A surface that mixes exposed hydrophobic side chains with glutamates poses a double problem: a binder must cover the former without stranding the charges of the latter. Such a site, formed by helices and adjoining loops, was addressed here on the putative 60S ribosomal protein L23A of Entamoeba invadens IP1, using a nanobody.

Target sequence: MAGKKVTSTHFRCAPTKKQPKSPKYARCIKSNRIKLDEFAVIKFPLSTETALKMIEDHNTIVFLCDQRANKATIKRAVEKRYQTKVVKINTLVRLDGLKKAFVRLAPNVEAMEVATKIGLF

Starting nanobody: QVQLQESGGGLVQAGGSLRLSCAVSGISSPISAGYWYRQAPGKQRELVAIIFRSGRTYYADSAKGRFTISRDNTKNTVYLQMDNLKPEDTAVYYCNAFYRDDRYWGQGTQVTVSS

The two are predicted to dock like this:
């Protein structure tokens, strides 16, 4: 019973983060998400060997995007900018702070044709 | 060092055929993709055909049905067979190879189709 020292903060669980002033409190990045449009979201498509293989094998174009863009935002931007239909997006954040997006197109859309039109070739 | 050498260009009568070759040297593995472009006088360079390492091909509308791109990975050579040539096919034809994330260009070979 002596273990209940004067914990006037009502905390029984020490694992609770101690001060709410940590980064989990309002972040500037969240306040800036609504400023992104389709031209700011998508930086450029990648033309690496791996990216070309994705176009050929998986009907998928690889883009570099703003790190603040989520999958839904990227989907809308790609569909609007390139007049195509997206069925799936996977993302990762690179060490340089850009987001790499693997944008899989609908089966009735040829990623090769889209890539040619955007000048990837 | 990676180098591309085009050959097979020249003067041909309309309706004739030419086969362009692009030998790629200085590589230790097959190129990821081979390309043929052309540039007519006073016009922008345009894509003609692509061949990928898998053998899959793509053709610009102006080339479909008349041109055939192929590759020989043993010789590291990309070919463009051009049939039923027309005067509007007159241009400098450039080979391009995509290899280890870089693009390499040849010097170009002149194709002239007389009427």
């Amino acid at each position: 019973m002596a273990g209940k020292k004067v914990t006037s903060t009502h905390f029984r669980c020490a694992p609770t983060k101690k001060q709410p002033k940590s980064p989990k409190y309002a972040r500037c990045i969240k306040s800036n998400r609504i400023k992104l449009d389709e031209f700011a979201v998508i930086k450029f498509p990648l033309s690496t060997e791996t990216a070309l293989k994705m176009i050929e094998d998986h009907n998928t174009i690889v883009f570099l995007c703003d790190q603040r863009a989520n999958k839904a935002t990227i989907k809308r931007a790609v569909e609007k900018r390139y007049q195509t239909k997206v069925v799936k997006i996977n993302t990762l954040v690179r060490l340089d702070g850009l987001k790499k997006a693997f944008v899989r197109l609908a089966p009735n859309v040829e990623a090769m044709e889209v890539a040619t039109k955007i000048g990837l070739f | 060092q990676v180098q591309l050498q085009e050959s097979g260009g020249g003067l041909v009568q309309a309706g004739g055929s030419l086969r362009l070759s692009c030998a790629v040297s200085g590589i230790s593995s097959p190129i990821s993709a081979g390309y043929w472009y052309r540039q007519a006088p006073g016009k922008q360079r345009e894509l003609v055909a692509i061949i990928f390492r898998s053998g899959r091909t793509y053709y610009a509308d102006s080339a479909k049905g008349r041109f055939t791109i192929s590759r020989d990975n043993t010789k590291n050579t990309v070919y463009l067979q051009m049939d039923n040539l027309k005067p509007e096919d007159t241009a400098v034809y450039y080979c391009n190879a995509f290899y280890r994330d870089d693009r390499y260009w040849g010097q170009g070979t002149q194709v002239t189709v007389s009427s």

All structures and outcomes were computed, and none was measured in an assay. Residues are numbered sequentially along each chain, not by an antibody scheme. Each candidate carried one mutation on the current lead, initially the starting nanobody, and replaced it only if predicted to be better.

## Candidate 1

Phenylalanine 52 in CDR2, which rested against target Glu56 and Met112, was changed to histidine. The mutation was predicted to make the complex less stable. No reliable binding geometry emerged, but a polar imidazole may be a poor cover for the methionine.

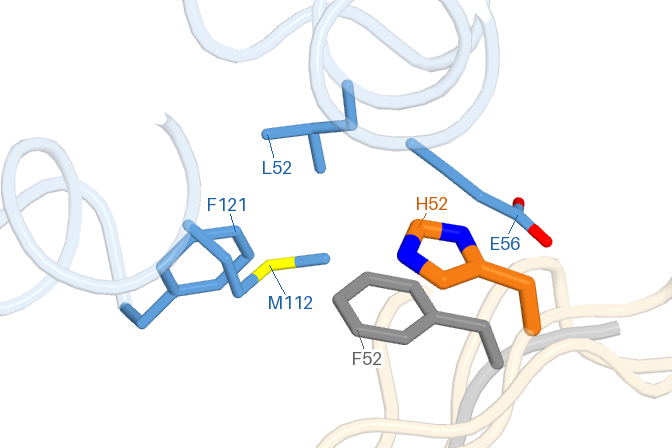
Phenylalanine 52 to histidine, with the old side chain in gray, the new one in orange, and target Leu52, Glu56, Met112 and Phe121 in blue. Dashes in these pictures mark polar contacts in a single prediction; the text follows the consensus of the predictions, so the two can differ.

## Candidate 2

Aspartate 101 in CDR3 was mutated to histidine. The aspartate lay against target Thr48 and hydrogen-bonded to the backbone of Glu49. The change was expected to weaken binding. The variant could not be placed with confidence; a bulky ring might not reproduce the short carboxylate's fit.

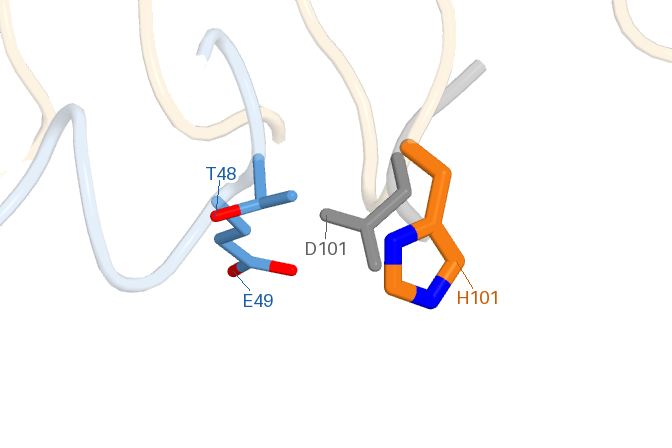
Aspartate 101 to histidine, beside target Thr48 and Glu49.

## Candidate 3

Arginine 56 in CDR2, which contacted target Glu56 and hydrogen-bonded to its backbone, became isoleucine. Interaction with the target was predicted to be disfavoured. The pose was uncertain, although isoleucine would offer neither a side-chain donor nor a positive charge to this acidic region.

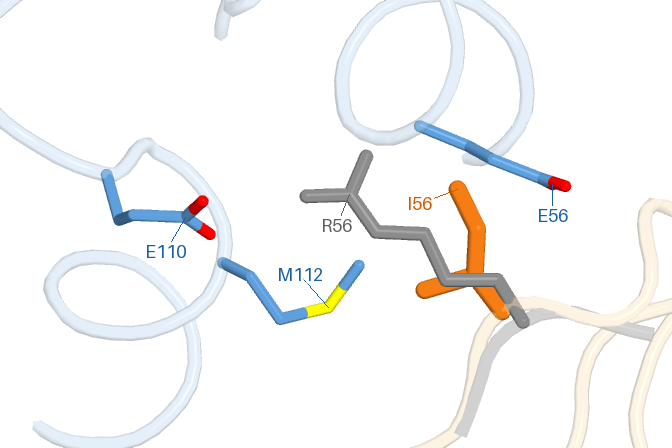
Arginine 56 to isoleucine, overlaid on the earlier design's pose, with target Glu56, Glu110 and Met112.

## Candidate 4

Phenylalanine 52, the CDR2 ring against target Glu56 and Met112, was changed to methionine. The modelled complex bound about as tightly as the current lead, which was kept. Methionine reached the same residues, suggesting that this position needed nonpolar surface more than aromaticity.

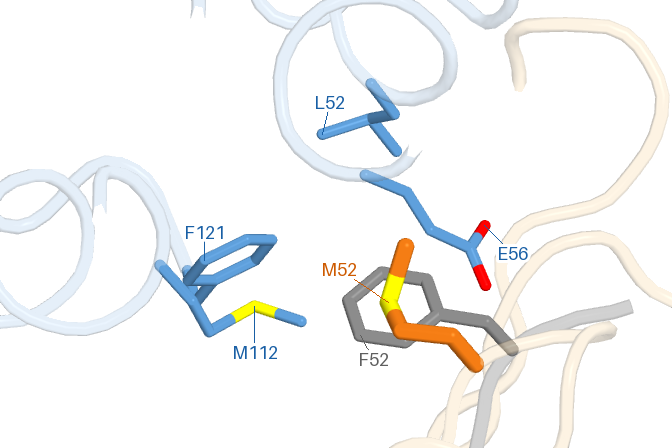
Phenylalanine 52 to methionine, among target Leu52, Glu56, Met112 and Phe121.

## Candidate 5

Aspartate 101, which met target Thr48 and the Glu49 backbone, was lengthened to glutamate. In the prediction, this variant looked like a worse binder than the current lead. It gave no dependable pose. Since charge was conserved, the result suggested that side-chain length mattered here.

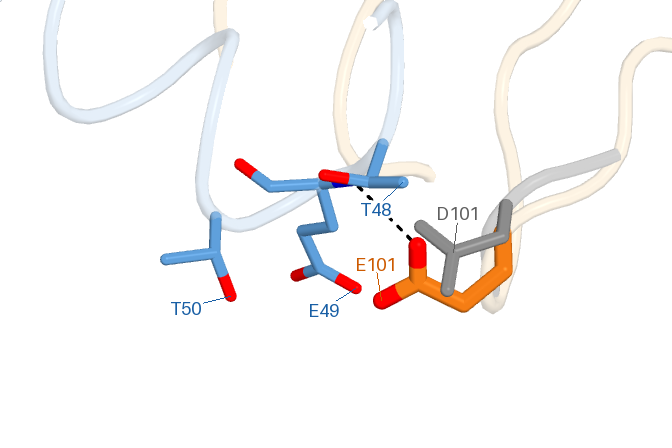
Aspartate 101 to glutamate, near target Thr48, Glu49 and Thr50.

## Candidate 6

Tyrosine 35 in CDR1, which leaned on the target's C-terminal Phe121, was mutated to methionine. The complex was predicted to become far more stable, and this candidate became the current lead.

Met35 kept the contact with Phe121. The binder's Phe98 now reached that ring too, while leaving target Thr48 and Glu49, and binder Ser32 drew back from Glu49. A slimmer, flexible side chain probably let the target's ring settle more fully among nonpolar neighbours.

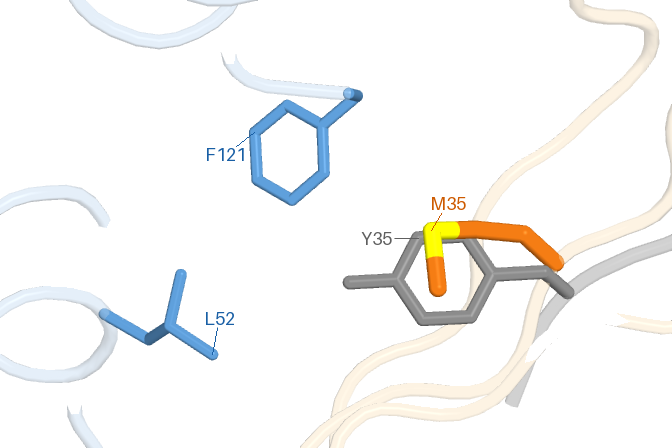
Tyrosine 35 to methionine, with target Leu52 and Phe121.

## Candidate 7

Isoleucine 50 in CDR2, also in contact with target Phe121, was changed to proline. The mutation was expected to weaken binding. Pro50 made no persistent contact with the target, and binder Arg103 lost its hydrogen bond to the Leu120 backbone. In this setting, the shorter side chain apparently left a gap.

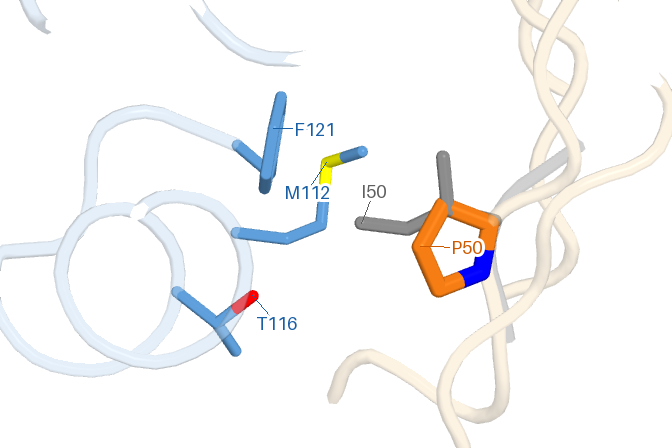
Isoleucine 50 to proline, facing target Met112, Thr116 and Phe121.

## Candidate 8

Phenylalanine 98 in CDR3, which touched target Ser47, Leu52 and Phe121, became glutamate. Interaction was predicted to be strongly disfavoured. No trustworthy complex was obtained, but exchanging a large ring for a charge beside hydrophobic residues would be likely to cost both packing and hydration.

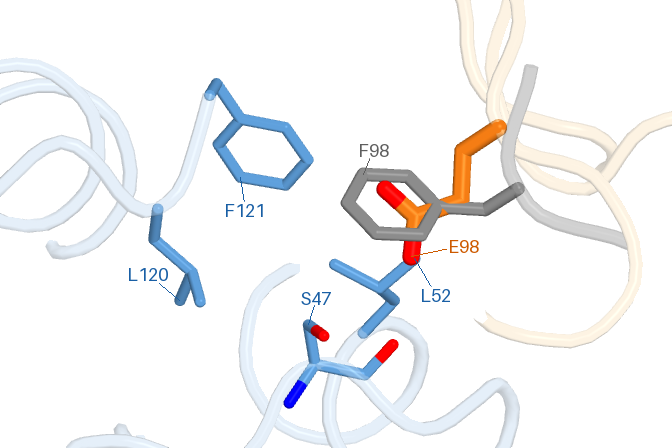
Phenylalanine 98 to glutamate, with target Ser47, Leu52, Leu120 and Phe121.

## Candidate 9

Phenylalanine 52, by now touching target Phe121 as well as Glu56 and Met112, was mutated to arginine. The modelled complex bound far less tightly than the current lead.

Arg52 stayed against Glu56 and Met112 and formed a salt bridge with Glu56, but it no longer reached Phe121. Binder Arg56 also lost a salt bridge with target Glu110. The new ion pair presumably could not repay the cost of bringing a charge into a largely nonpolar patch.

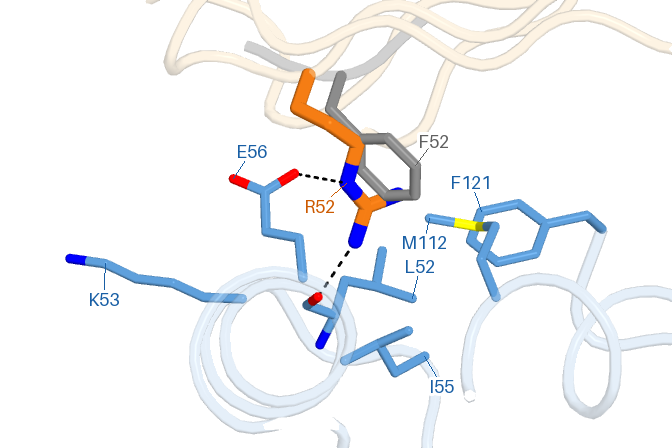
Phenylalanine 52 to arginine, among target Leu52, Lys53, Ile55, Glu56, Met112 and Phe121.

## Candidate 10

Serine 32 in CDR1, which only grazed target Glu49 and Leu52, was changed to aspartate. The variant looked like a worse binder in the prediction. Asp32 pressed against Glu49, making repulsion between the carboxylates the likely cause. Elsewhere, binder Tyr58 lost its packing against target Thr116, while Arg56 gained packing against target Glu56.

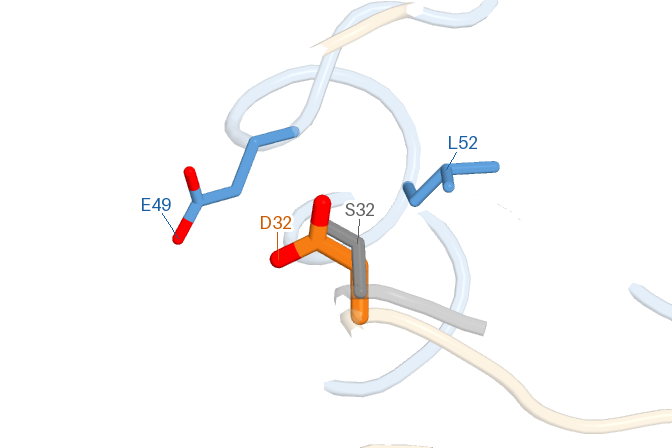
Serine 32 to aspartate, beside target Glu49 and Leu52.

## Candidate 11

Arginine 103 in CDR3, hydrogen-bonded to the backbone of target Leu120, was mutated to leucine. The complex was predicted to be much less stable. Leu103 found no lasting contact, probably because it lacked both the reach and the donor group needed to engage the target's tail.

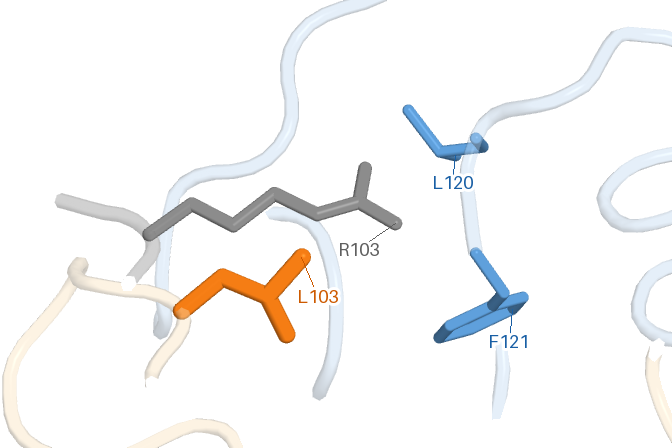
Arginine 103 to leucine, near target Leu120 and Phe121.

## Candidate 12

Tyrosine 58 in CDR2 was changed to phenylalanine. The tyrosine lay across target Met112, Glu113 and Thr116 and hydrogen-bonded to Thr116. The mutation was expected to leave binding about as it was, and was not retained.

Phe58 preserved the packing without the hydrogen bond, suggesting that the ring mattered more than the hydroxyl. Binder Arg56 traded its salt bridge with target Glu110 for contact with Glu56.

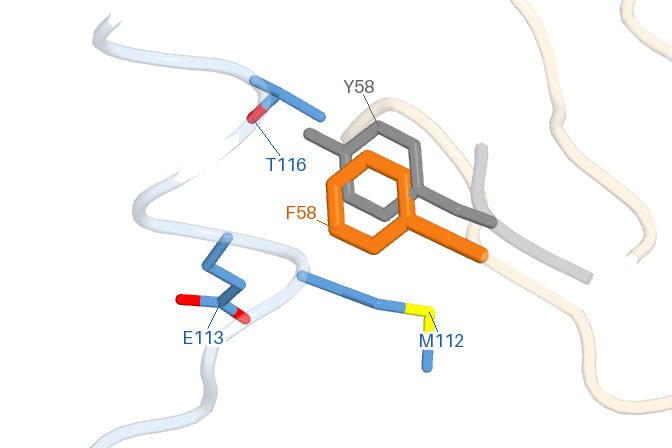
Tyrosine 58 to phenylalanine, against target Met112, Glu113 and Thr116.

## Candidate 13

Aspartate 101 was again changed to histidine, this time in the Met35 background, where it contacted only target Thr48. Interaction was predicted to be disfavoured. His101 did not stay on the target, and binder Arg56 again shifted from target Glu110 to Glu56. That shift had been tolerated in candidate 12, so the lost Thr48 contact was the likelier cause.

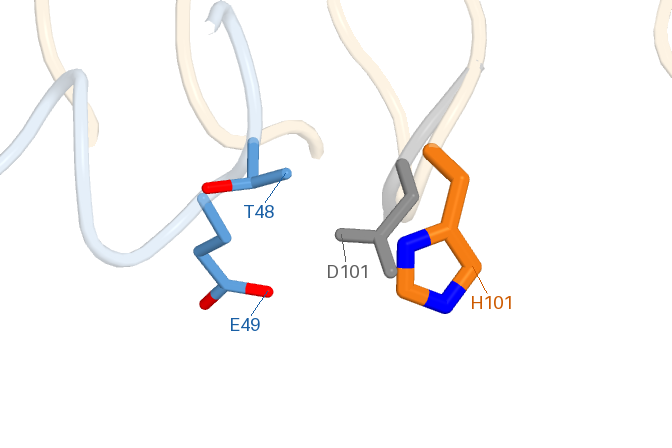
Aspartate 101 to histidine, with target Thr48 and Glu49.

## Candidate 14

Arginine 103, the donor to the backbone of target Leu120, became tyrosine. The modelled complex bound about as tightly as the current lead, which remained in place.

Tyr103 kept the hydrogen bond. Taken with the leucine result, this implied that a long donor sufficed without a positive charge. Meanwhile, binder Phe98 moved from target Phe121 to Thr48, Arg56 packed against target Glu56, and binder Asp61 approached the like-charged target Glu113, with no clear net effect.

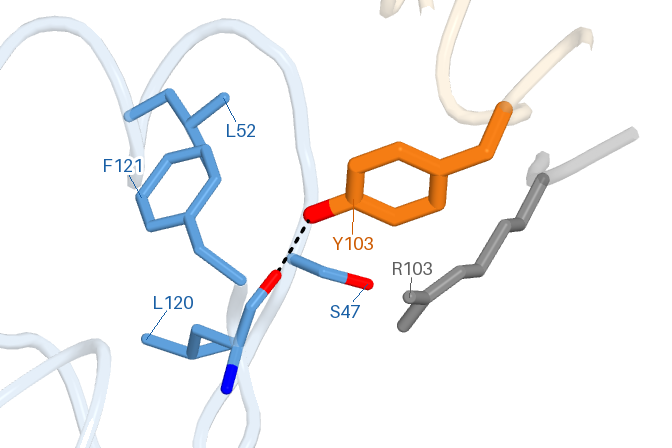
Arginine 103 to tyrosine, with target Ser47, Leu52, Leu120 and Phe121.

## Candidate 15

Phenylalanine 52, in contact with target Glu56, Met112 and Phe121, was mutated to leucine. The variant was predicted to be a better binder and became the current lead, carrying Met35 and Leu52.

Leucine touched the same residues, while framework Tyr37 of the binder stopped packing against Phe121. These contacts did not explain the gain, although a compact, branched hydrophobe may have fitted the space more comfortably.

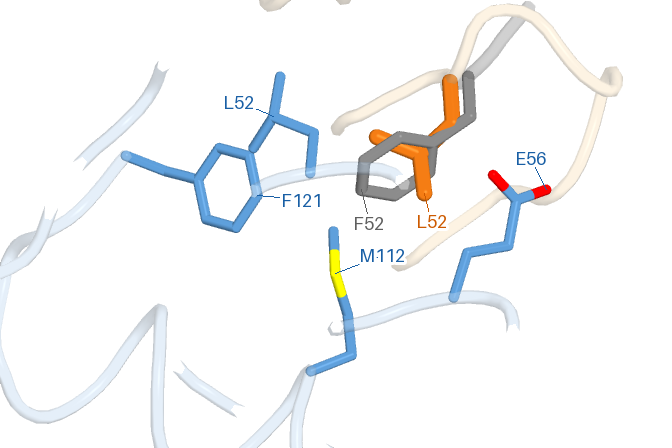
Phenylalanine 52 to leucine, among target Leu52, Glu56, Met112 and Phe121.

## Candidate 16

Isoleucine 50, now against target Met112 and Phe121, was changed to proline in the Met35 and Leu52 background. The complex was predicted to become far more stable, and this candidate took over as the current lead.

Pro50 contacted target Met112, Thr116 and Phe121. The binder's Leu52 additionally reached the target's Leu52 and Ile55, and binder Arg56 met Met112. Binder Leu47 left Thr116, and Arg103 lost its bond to the Leu120 backbone. Only position 52 distinguished this candidate from candidate 7, so the effect of proline depended on that neighbour. Reducing both side chains plausibly let CDR2 sit closer to the target helices.

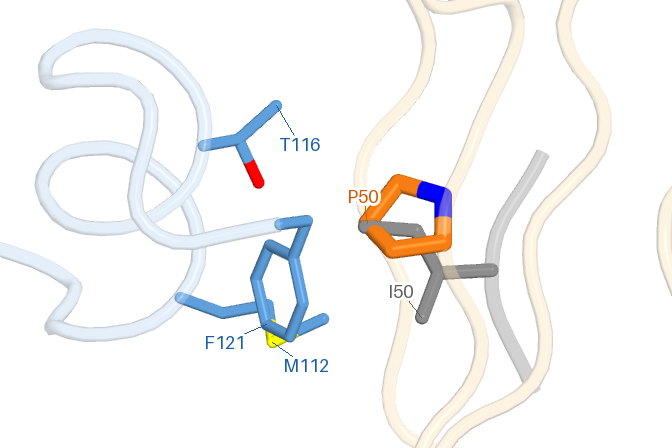
Isoleucine 50 to proline, against target Met112, Thr116 and Phe121.

## What the target asks of a binder

The best design combined tyrosine 35 to methionine, isoleucine 50 to proline and phenylalanine 52 to leucine. Its interface was modelled with confidence, and it was predicted to bind far better than the starting nanobody.

Final nanobody: QVQLQESGGGLVQAGGSLRLSCAVSGISSPISAGMWYRQAPGKQRELVAPILRSGRTYYADSAKGRFTISRDNTKNTVYLQMDNLKPEDTAVYYCNAFYRDDRYWGQGTQVTVSS

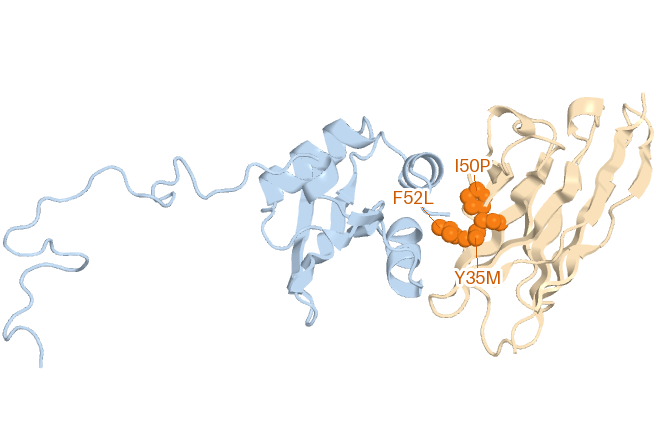
The whole final complex, with the target in pale blue, the binder in pale orange and the mutated side chains as orange spheres.

The predictions favoured a close-fitting nonpolar centre. Binder Ala33, Met35, Pro50, Leu52 and Phe98 gathered around target Phe121, with Pro50 and Leu52 also covering Met112. Methionine was preferred to tyrosine at 35, and leucine to phenylalanine at 52, whereas proline at 50 helped with leucine at 52 and hurt with phenylalanine. At 58, either aromatic ring tested served along the helix bearing target Met112 and Thr116.

At the rim, the predictions favoured polar groups of the right reach: aspartate at 101 beside target Thr48 and the Glu49 backbone, arginine over isoleucine at 56, and a long donor at 103, which in the final model bonded to the Phe121 backbone. Binder Arg53 paired with target Glu49 and Ser54 hydrogen-bonded to Glu56, although neither was varied. The changes to avoid were histidine or arginine at 52, glutamate at 98, an acid at 32 facing target Glu49, larger residues such as histidine or glutamate at 101, and loss of the donor at 103.